How does an antibody grip a surface where positively charged side chains are interspersed with hydrophobic ones, across helices, strands and a short loop? That is the problem posed by this site on an ArsR/SmtB family metalloregulator, a transcription factor from Rubrobacter.

Target sequence: MRPMHGTRRTRPAEAGPADAHIAPEIREASELLKVLGDLTRMRLLCALLREGELSVGGLQAALGMSQSAVSHQLRVLRDARLVGFERSGKTVRYSLADDHVRDLLRVVLEHARHD

Starting antibody Fv: VH: EVQLVESGGGLVQPGGSLRLSCAASGFTLNNNVINWVRQAPGKGLEWVGEILIVDDESTTHYAESVKGRFTISRDDSKNSLYLQMNSLKTEDTAVYYCARQNLVIDPSESSNPDGDPWGQGTTVTVSS VL: DIVMTQTPLSLSVTPGQPASISCKSSQSLLDSDGKTQLNWVLQKPGQSPQRLIYEVSNRASGVPDRFSGSGSGTDFTLKISRVEAEDVGVYYCMQSLKPMTFGQGTKLEIK

Modelled complex:
């Protein structure tokens, strides 16, 4: 039952051999880009890019969305580390997670404007 | 109807551990800040830590005097929070309260004059 | 940490007379929504703390109108227009802009 090459090793079928060659950061980047590939989430991120920080109410007004729809999208974006939040008093304000996210959005938008 | 009830206080030796509970009723924990505040005998109020819950995501912060020794956690099945206290010192002897700060998520809502309750407290005594 | 400083730390008042308590914060408590996150909390003898005033000047439910709060920036005041026997206890100012911090407390007693 031993598959053989130079150094003799067992070949575990369950090791997921195709995925073993992918550097973890490439997988993470792929998942990140899938999150960005949604028009609603791009509109939300662009609102934050433009305004800096917004509450849920500010995002509702900017996007024309219900509170629950905004909160759902914010959860997806938080899980992907694209937005962060800070509490001030009784309110929560959202912003882009860091300068890398800000730069990424600017580059993507710059590229999309070509024509 | 909005209430917080602390429990789990008792007598413990220095270096010991104790877990306090804060049970919430009349509201769900989501979109709230729940604080632990203590009061040593004859002393003032001292903030211990908080758990901030936004869309079911929790973030905790602690006073420097307890950081590394105390941990706040939640149990959604019981609508409760816990304060795990390790490496207890005699200066941790106090009545421990939990207190809510409601977060305003909907911009149409006003500040609520009834919305930030304190519990009745539970007593922790750290003594040889 | 935002430091809250109360004066006086003790106050002895004849019933029916006014009382005034000052609170100073180490930085502005003005939030981005235009609300100032300054609260007053009362702890009566043998009881848990209860919120008295929020956002500088708003009375919590059930708080008599003889209690009033004022101030701006870093300087705040709680006034009791006519002290009654039930007002005895320890008064704390507390900021809620950041993780809570309290003043040292002002013990109110009746002469």
């Amino acid at each position: 039952m031993r598959p053989m090459h130079g150094t003799r090793r067992t070949r575990p079928a369950e090791a997921g051999p195709a995925d073993a060659h992918i550097a973890p950061e490439i997988r993470e980047a792929s998942e990140l880009l899938k999150v960005l590939g949604d028009l609603t989430r791009m509109r939300l991120l662009c609102a934050l890019l433009r305004e800096g920080e917004l509450s849920v109410g500010g995002l509702q007004a900017a996007l024309g969305m219900s509170q629950s729809a905004v909160s759902h999208q914010l959860r997806v974006l938080r899980d992907a580390r694209l937005v962060g939040f800070e509490r001030s008093g009784k309110t929560v304000r959202y912003s882009l997670a860091d300068d890398h996210v800000r730069d990424l959005l600017r580059v993507v938008l710059e590229h999309a404007r070509h024509d | 109807e909005v209430q917080l009830v602390e429990s789990g206080g008792g007598l413990v030796q220095p270096g010991g551990s104790l877990r306090l509970s804060c049970a919430a009723s009349g509201f769900t924990l989501n979109n709230n800040v729940i604080n632990w505040v203590r009061q040593a005998p004859g002393k003032g109020l001292e903030w211990v830590g908080e758990i901030l819950i936004v869309d079911d995501e929790s973030t905790t912060h602690y006073a420097e005097s307890v950081k590394g020794r105390f941990t706040i956690s939640r149990d959604d099945s019981k609508n409760s929070l816990y304060l795990q206290m390790n490496s207890l010192k005699t200066e941790d002897t106090a009545v421990y309260y939990c207190a809510r700060q409601n977060l305003v998520i909907d911009p149409s809502e006003s500040s609520n004059p009834d919305g930030d309750p304190w519990g009745q407290g539970t007593t922790v005594t750290v003594s040889s | 940490d935002i430091v809250m400083t109360q004066t006086p730390l003790s106050l002895s008042v004849t019933p029916g007379q006014p009382a005034s308590i000052s609170c100073k914060s180490s930085q502005s408590l003005l939030d981005s929504d235009g609300k100032t996150q300054l609260n007053w909390v009362l702890q009566k003898p043998g009881q848990s703390p209860q919120r008295l005033i929020y956002e500088v000047s708003n009375r919590a439910s059930g708080v008599p109108d003889r209690f009033s709060g004022s101030g701006s920036g870093t300087d705040f005041t709680l006034k009791i227009s006519r002290v009654e026997a039930e007002d005895v206890g320890v008064y704390y100012c507390m900021q809620s802009l950041k993780p809570m911090t309290f003043g040292q407390g002002t013990k109110l007693e009746i002469k």

Every structure and every effect on binding described here comes from computation rather than experiment. Residues are numbered sequentially along each chain, not by an antibody scheme. Each mutant is made from and compared with the reference, the best design so far.

## Heavy-chain N102E

What does an added negative charge in CDR-H3, heavy-chain N102E, do?

Predicted affinity stays about the same. Glutamate, like asparagine, only grazes target K90 and forms no salt bridge with it. The starting design remains the reference.

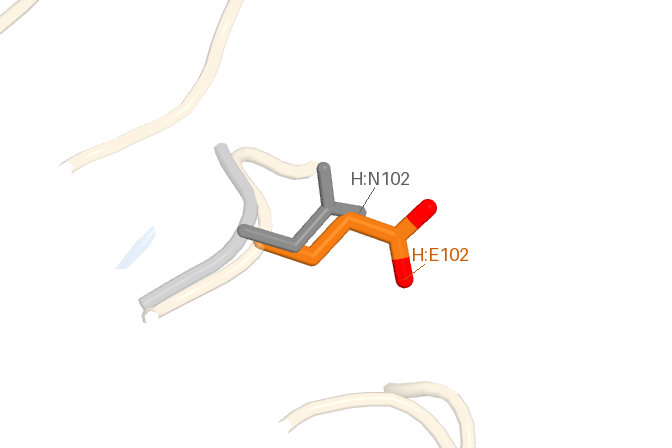
Heavy-chain N102E is shown with the old side chain gray and the new one orange; target residues, blue in close-ups, are too distant to appear here. Here and below, any dashes link polar atoms that lie close in one sampled model; only those that persist from model to model count as bonds in the text.

## Heavy-chain V104D

Does it matter if a CDR-H3 valine becomes acidic, as in heavy-chain V104D?

The modelled interface is about as good as before. Both residues lie against target K90 and share a backbone-to-backbone hydrogen bond with it, which needs no particular side chain. Valine stays.

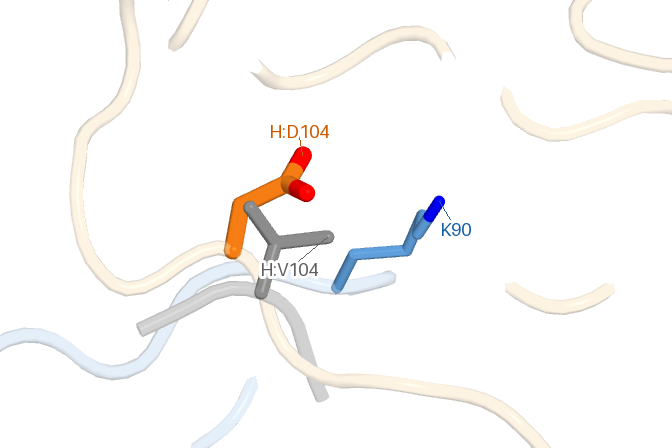
Heavy-chain V104D is shown beside target K90.

## Light-chain D31Y

How does an aromatic ring in CDR-L1, light-chain D31Y, fare?

This mutant is predicted to bind worse. Aspartate rests against target S88 and hydrogen-bonds to it. The tyrosine cannot be placed reliably, so loss of that bond is only a possible explanation. Aspartate is retained.

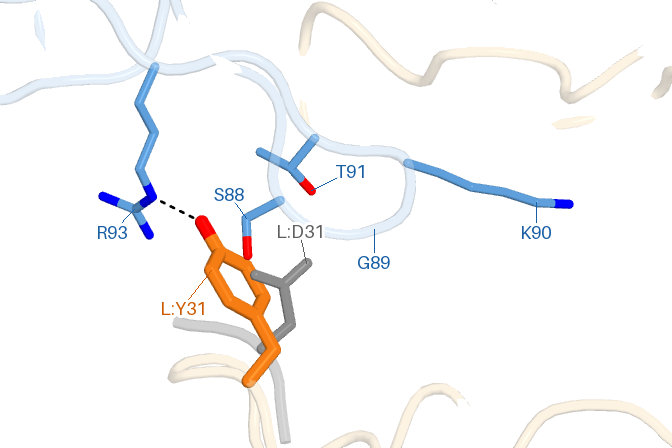
Light-chain D31Y appears with target S88, G89, K90, T91 and R93.

## Light-chain P99Q

What follows when light-chain P99Q replaces a rigid proline in CDR-L3?

Little change in affinity is expected. Either residue makes only marginal contact with target R87, suggesting that the position contributes little directly. The change is set aside.

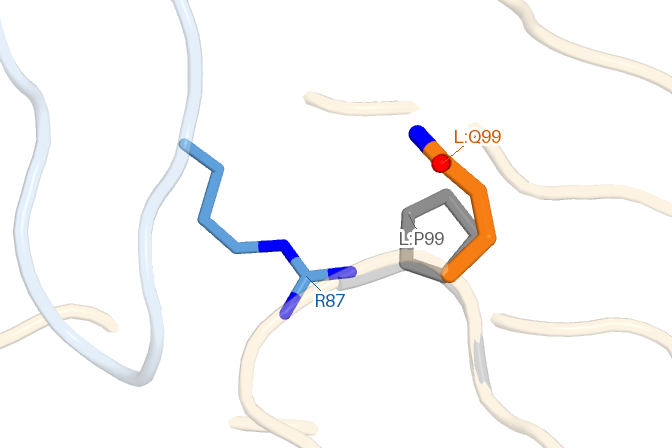
Light-chain P99Q is shown near target R87, with the old binder overlaid on the new pose.

## Light-chain Q37Y

What comes of exchanging an amide for a phenol in CDR-L1 with light-chain Q37Y?

Predicted affinity increases, and this mutant becomes the reference. Glutamine contacts only target G89, whereas tyrosine covers G89 and K90 and hydrogen-bonds to the K90 backbone. Glycine leaves the loop's backbone exposed, which plausibly suits a flat ring with a polar tip. Other contacts also appear, including a salt bridge between light-chain D31 and target R93.

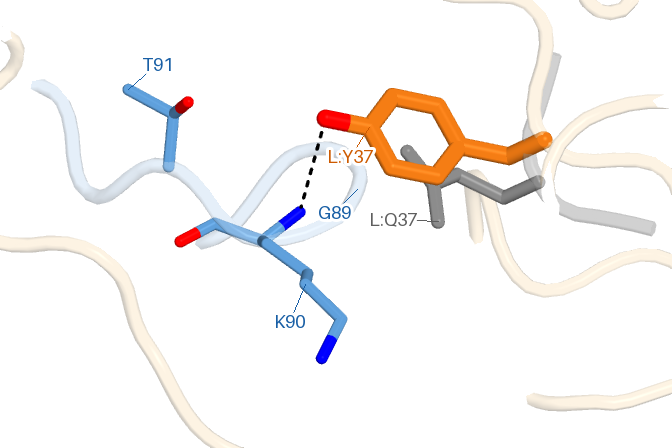
Light-chain Q37Y is drawn with target G89, K90 and T91.

## Heavy-chain V33L

Does a longer hydrophobic side chain in CDR-H1, heavy-chain V33L, make a difference?

Predicted binding is essentially unchanged. Leucine settles against target R87, which valine scarcely reaches in the reference. Elsewhere, a salt bridge forms between heavy-chain D56 and target R75, while one between heavy-chain D116 and target K90 disappears. Gains and losses may cancel, and valine stays.

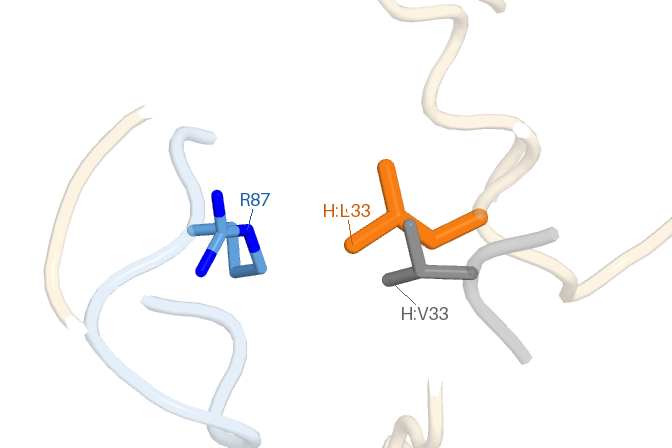
Heavy-chain V33L is shown next to target R87.

## Heavy-chain V104L

How does the same substitution play out in CDR-H3, as heavy-chain V104L?

The modelled interface improves, making this the new reference. Leucine keeps valine's contact and backbone hydrogen bond with target K90, so local contacts do not explain the gain. Hydrogen bonds shift in CDR-H2, but some of those shifts also accompany the neutral heavy-chain V104D.

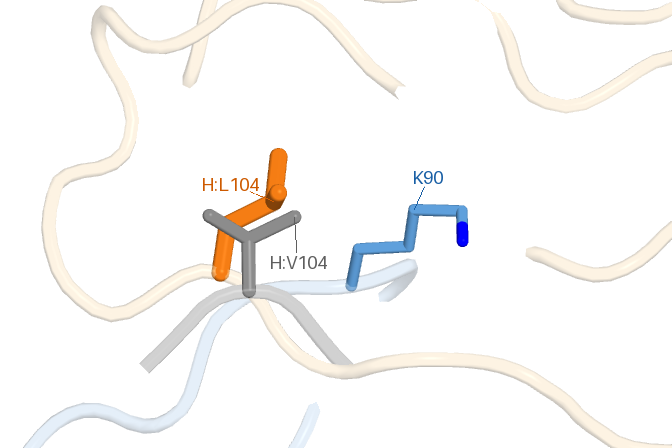
Heavy-chain V104L appears alongside target K90.

## Light-chain S32Q

What is the effect of a longer polar residue in CDR-L1, light-chain S32Q?

Predicted affinity holds roughly steady. Serine hydrogen-bonds to target R93, while glutamine leans on R93 and bonds to target E53 instead. This looks like an even trade, and the reference keeps serine.

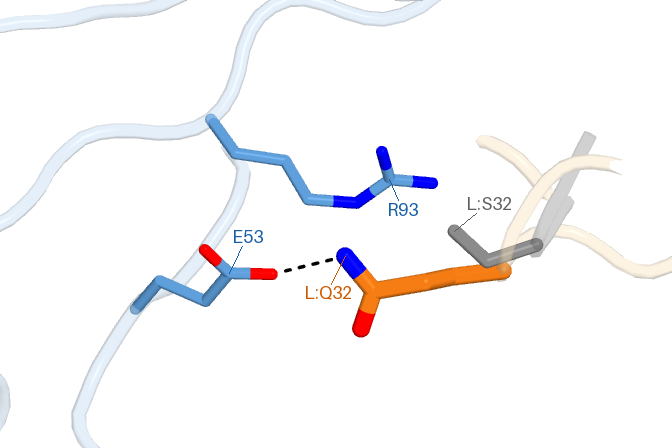
Light-chain S32Q is drawn with target E53 and R93.

## Light-chain K98W

What happens when light-chain K98W swaps a positive charge in CDR-L3 for a large ring?

The change is expected to reduce affinity and is dropped. Tryptophan lies against target R87, which lysine only brushes, but heavy-chain P107 and S111 lose contact with target S55 and K90, respectively. The local gain may come at the expense of CDR-H3's fit.

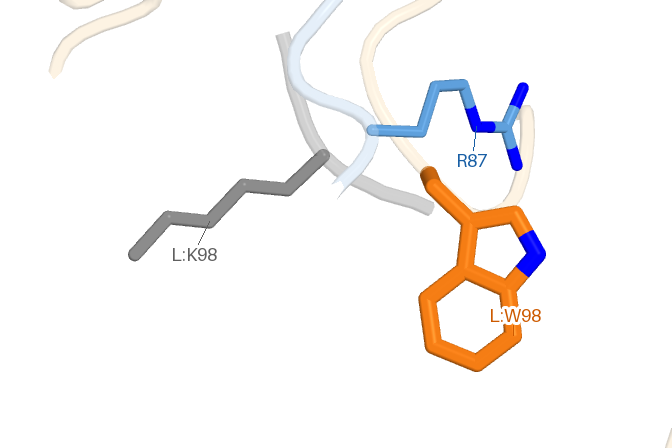
Light-chain K98W is shown beside target R87.

## Light-chain D31M

How does a flexible, nonpolar residue perform in light-chain D31M?

Predicted affinity decreases, so aspartate stays. Methionine still touches target S88 but gives up the hydrogen bond to it and the salt bridge to target R93. Together with the tyrosine result, this suggests that the position favors a small, acidic hydrogen-bond acceptor.

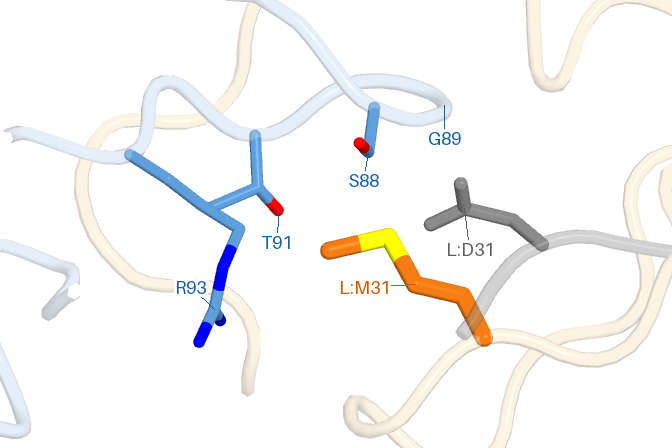
Light-chain D31M appears with target S88, G89, T91 and R93.

## Light-chain S96Y

What does enlarging a CDR-L3 serine through light-chain S96Y do?

The modelled interface deteriorates, and the change is discarded. Serine sits at the fringe of target R87 and G89. Tyrosine reaches target K90, but light-chain Y37 loses its hydrogen bond to that residue's backbone. The two tyrosines may compete for the same short loop.

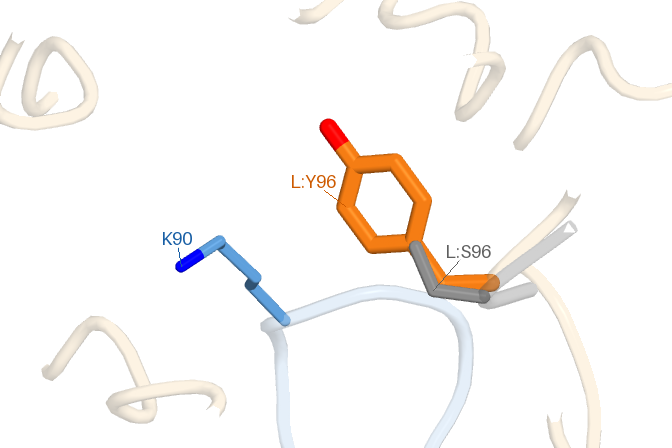
Light-chain S96Y is shown with target K90.

## Heavy-chain L103W

How does the site respond to a bigger hydrophobic residue in CDR-H3, heavy-chain L103W?

The mutant is predicted to bind far worse. Leucine nestles among target R87, K90 and V92. Tryptophan touches these and T91 too, yet heavy-chain V54, D55 and N102 lose hydrogen bonds to target R78, Y94 and K90, respectively. The bulky ring probably disturbs how the surrounding loops sit. Leucine is kept.

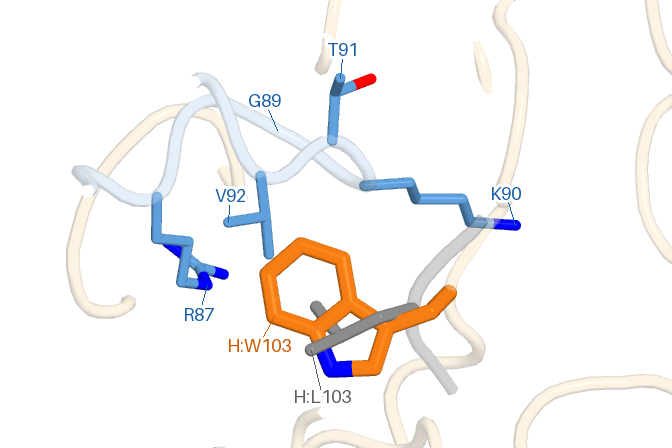
Heavy-chain L103W is drawn among target R87, G89, K90, T91 and V92.

## Heavy-chain V54K

What results from placing a positive charge in CDR-H2 with heavy-chain V54K?

Predicted affinity decreases sharply, and the reference stands. Valine contacts target F85 and V92, and its backbone hydrogen-bonds to target R78. Lysine retains only the V92 contact. Its charge is likely a poor match for a hydrophobic patch bordered by arginines.

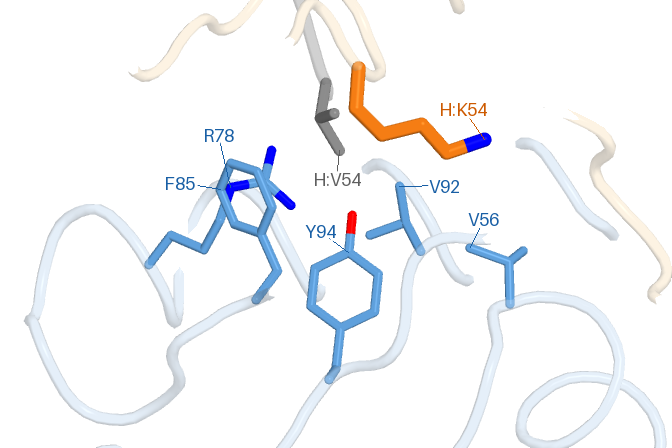
Heavy-chain V54K appears with target V56, R78, F85, V92 and Y94.

## Heavy-chain D55L

What if a CDR-H2 aspartate gives way to a similarly shaped nonpolar residue, as in heavy-chain D55L?

This change is expected to enhance affinity and joins the reference. Aspartate hydrogen-bonds to target S71 and Y94, touches R75 and forms a salt bridge with R78. Leucine instead fits against target L74, R75, R78 and Y94. Neighboring acids handle the charges, with heavy-chain D56 pairing with target R75 and heavy-chain E57 with target R78. Arginine has a hydrocarbon stem as well as a charged tip, so this arrangement plausibly satisfies both parts.

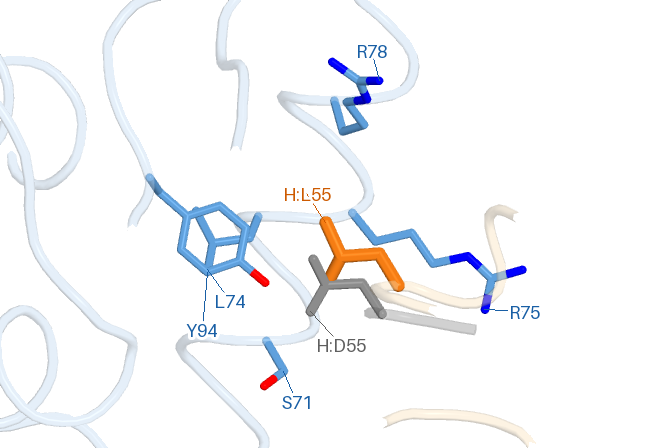
Heavy-chain D55L is shown among target S71, L74, R75, R78 and Y94.

## Heavy-chain N102E in a new background

How does heavy-chain N102E behave in the present reference?

Again, predicted affinity hardly moves. Both residues hydrogen-bond to target K90 through their backbone, and glutamate adds no salt bridge. Asparagine stays.

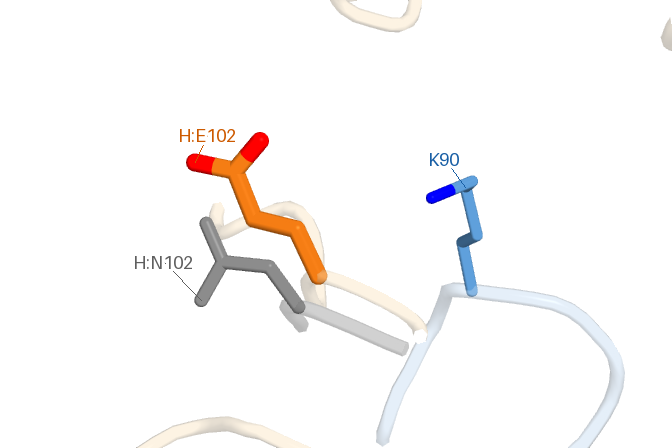
Heavy-chain N102E is drawn beside target K90.

## What the target favors

The best design of the series combines heavy-chain D55L/V104L with light-chain Q37Y. It is predicted to bind far better than the start, and its interface is modelled with confidence.

Its sequence: VH: EVQLVESGGGLVQPGGSLRLSCAASGFTLNNNVINWVRQAPGKGLEWVGEILIVLDESTTHYAESVKGRFTISRDDSKNSLYLQMNSLKTEDTAVYYCARQNLLIDPSESSNPDGDPWGQGTTVTVSS VL: DIVMTQTPLSLSVTPGQPASISCKSSQSLLDSDGKTYLNWVLQKPGQSPQRLIYEVSNRASGVPDRFSGSGSGTDFTLKISRVEAEDVGVYYCMQSLKPMTFGQGTKLEIK

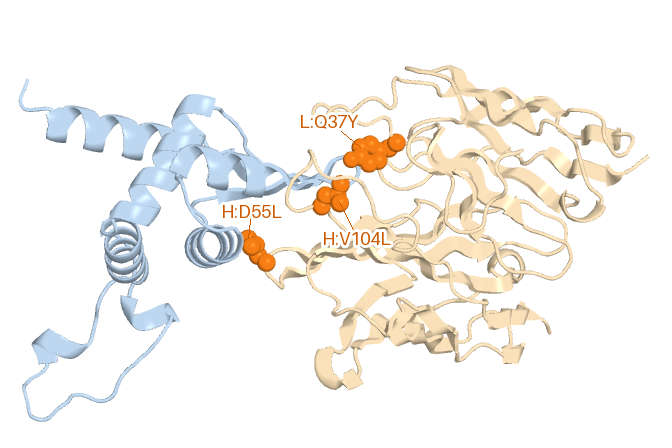
The whole final complex shows the target in pale blue and the binder in pale orange, with side chains that differ from the start as orange spheres.

The predictions favor medium-sized aliphatic residues at the heart of the interface: heavy-chain V54 against target F85, V92 and Y94, heavy-chain L55 beside target L74, and heavy-chain L103 among target R87, K90 and V92. Leucine is also preferred at heavy-chain 104, for unclear reasons.

Along the target's S88–K90 loop, they favor well-placed hydrogen bonds, supplied by a small acid at light-chain 31, tyrosine at light-chain 37, and the backbones of heavy-chain L104 and light-chain L97. Acids at heavy-chain 50, 56, 57 and 116 pair with the target's basic residues, although no mutant tests them directly.

The predictions argue against lysine at heavy-chain 54, losing the aspartate at light-chain 31, and bulky aromatics at heavy-chain 103 or light-chain 96 and 98. Extra acids near target K90 bring no predicted gain, so even on this basic surface, fit appears to matter more than added negative charge.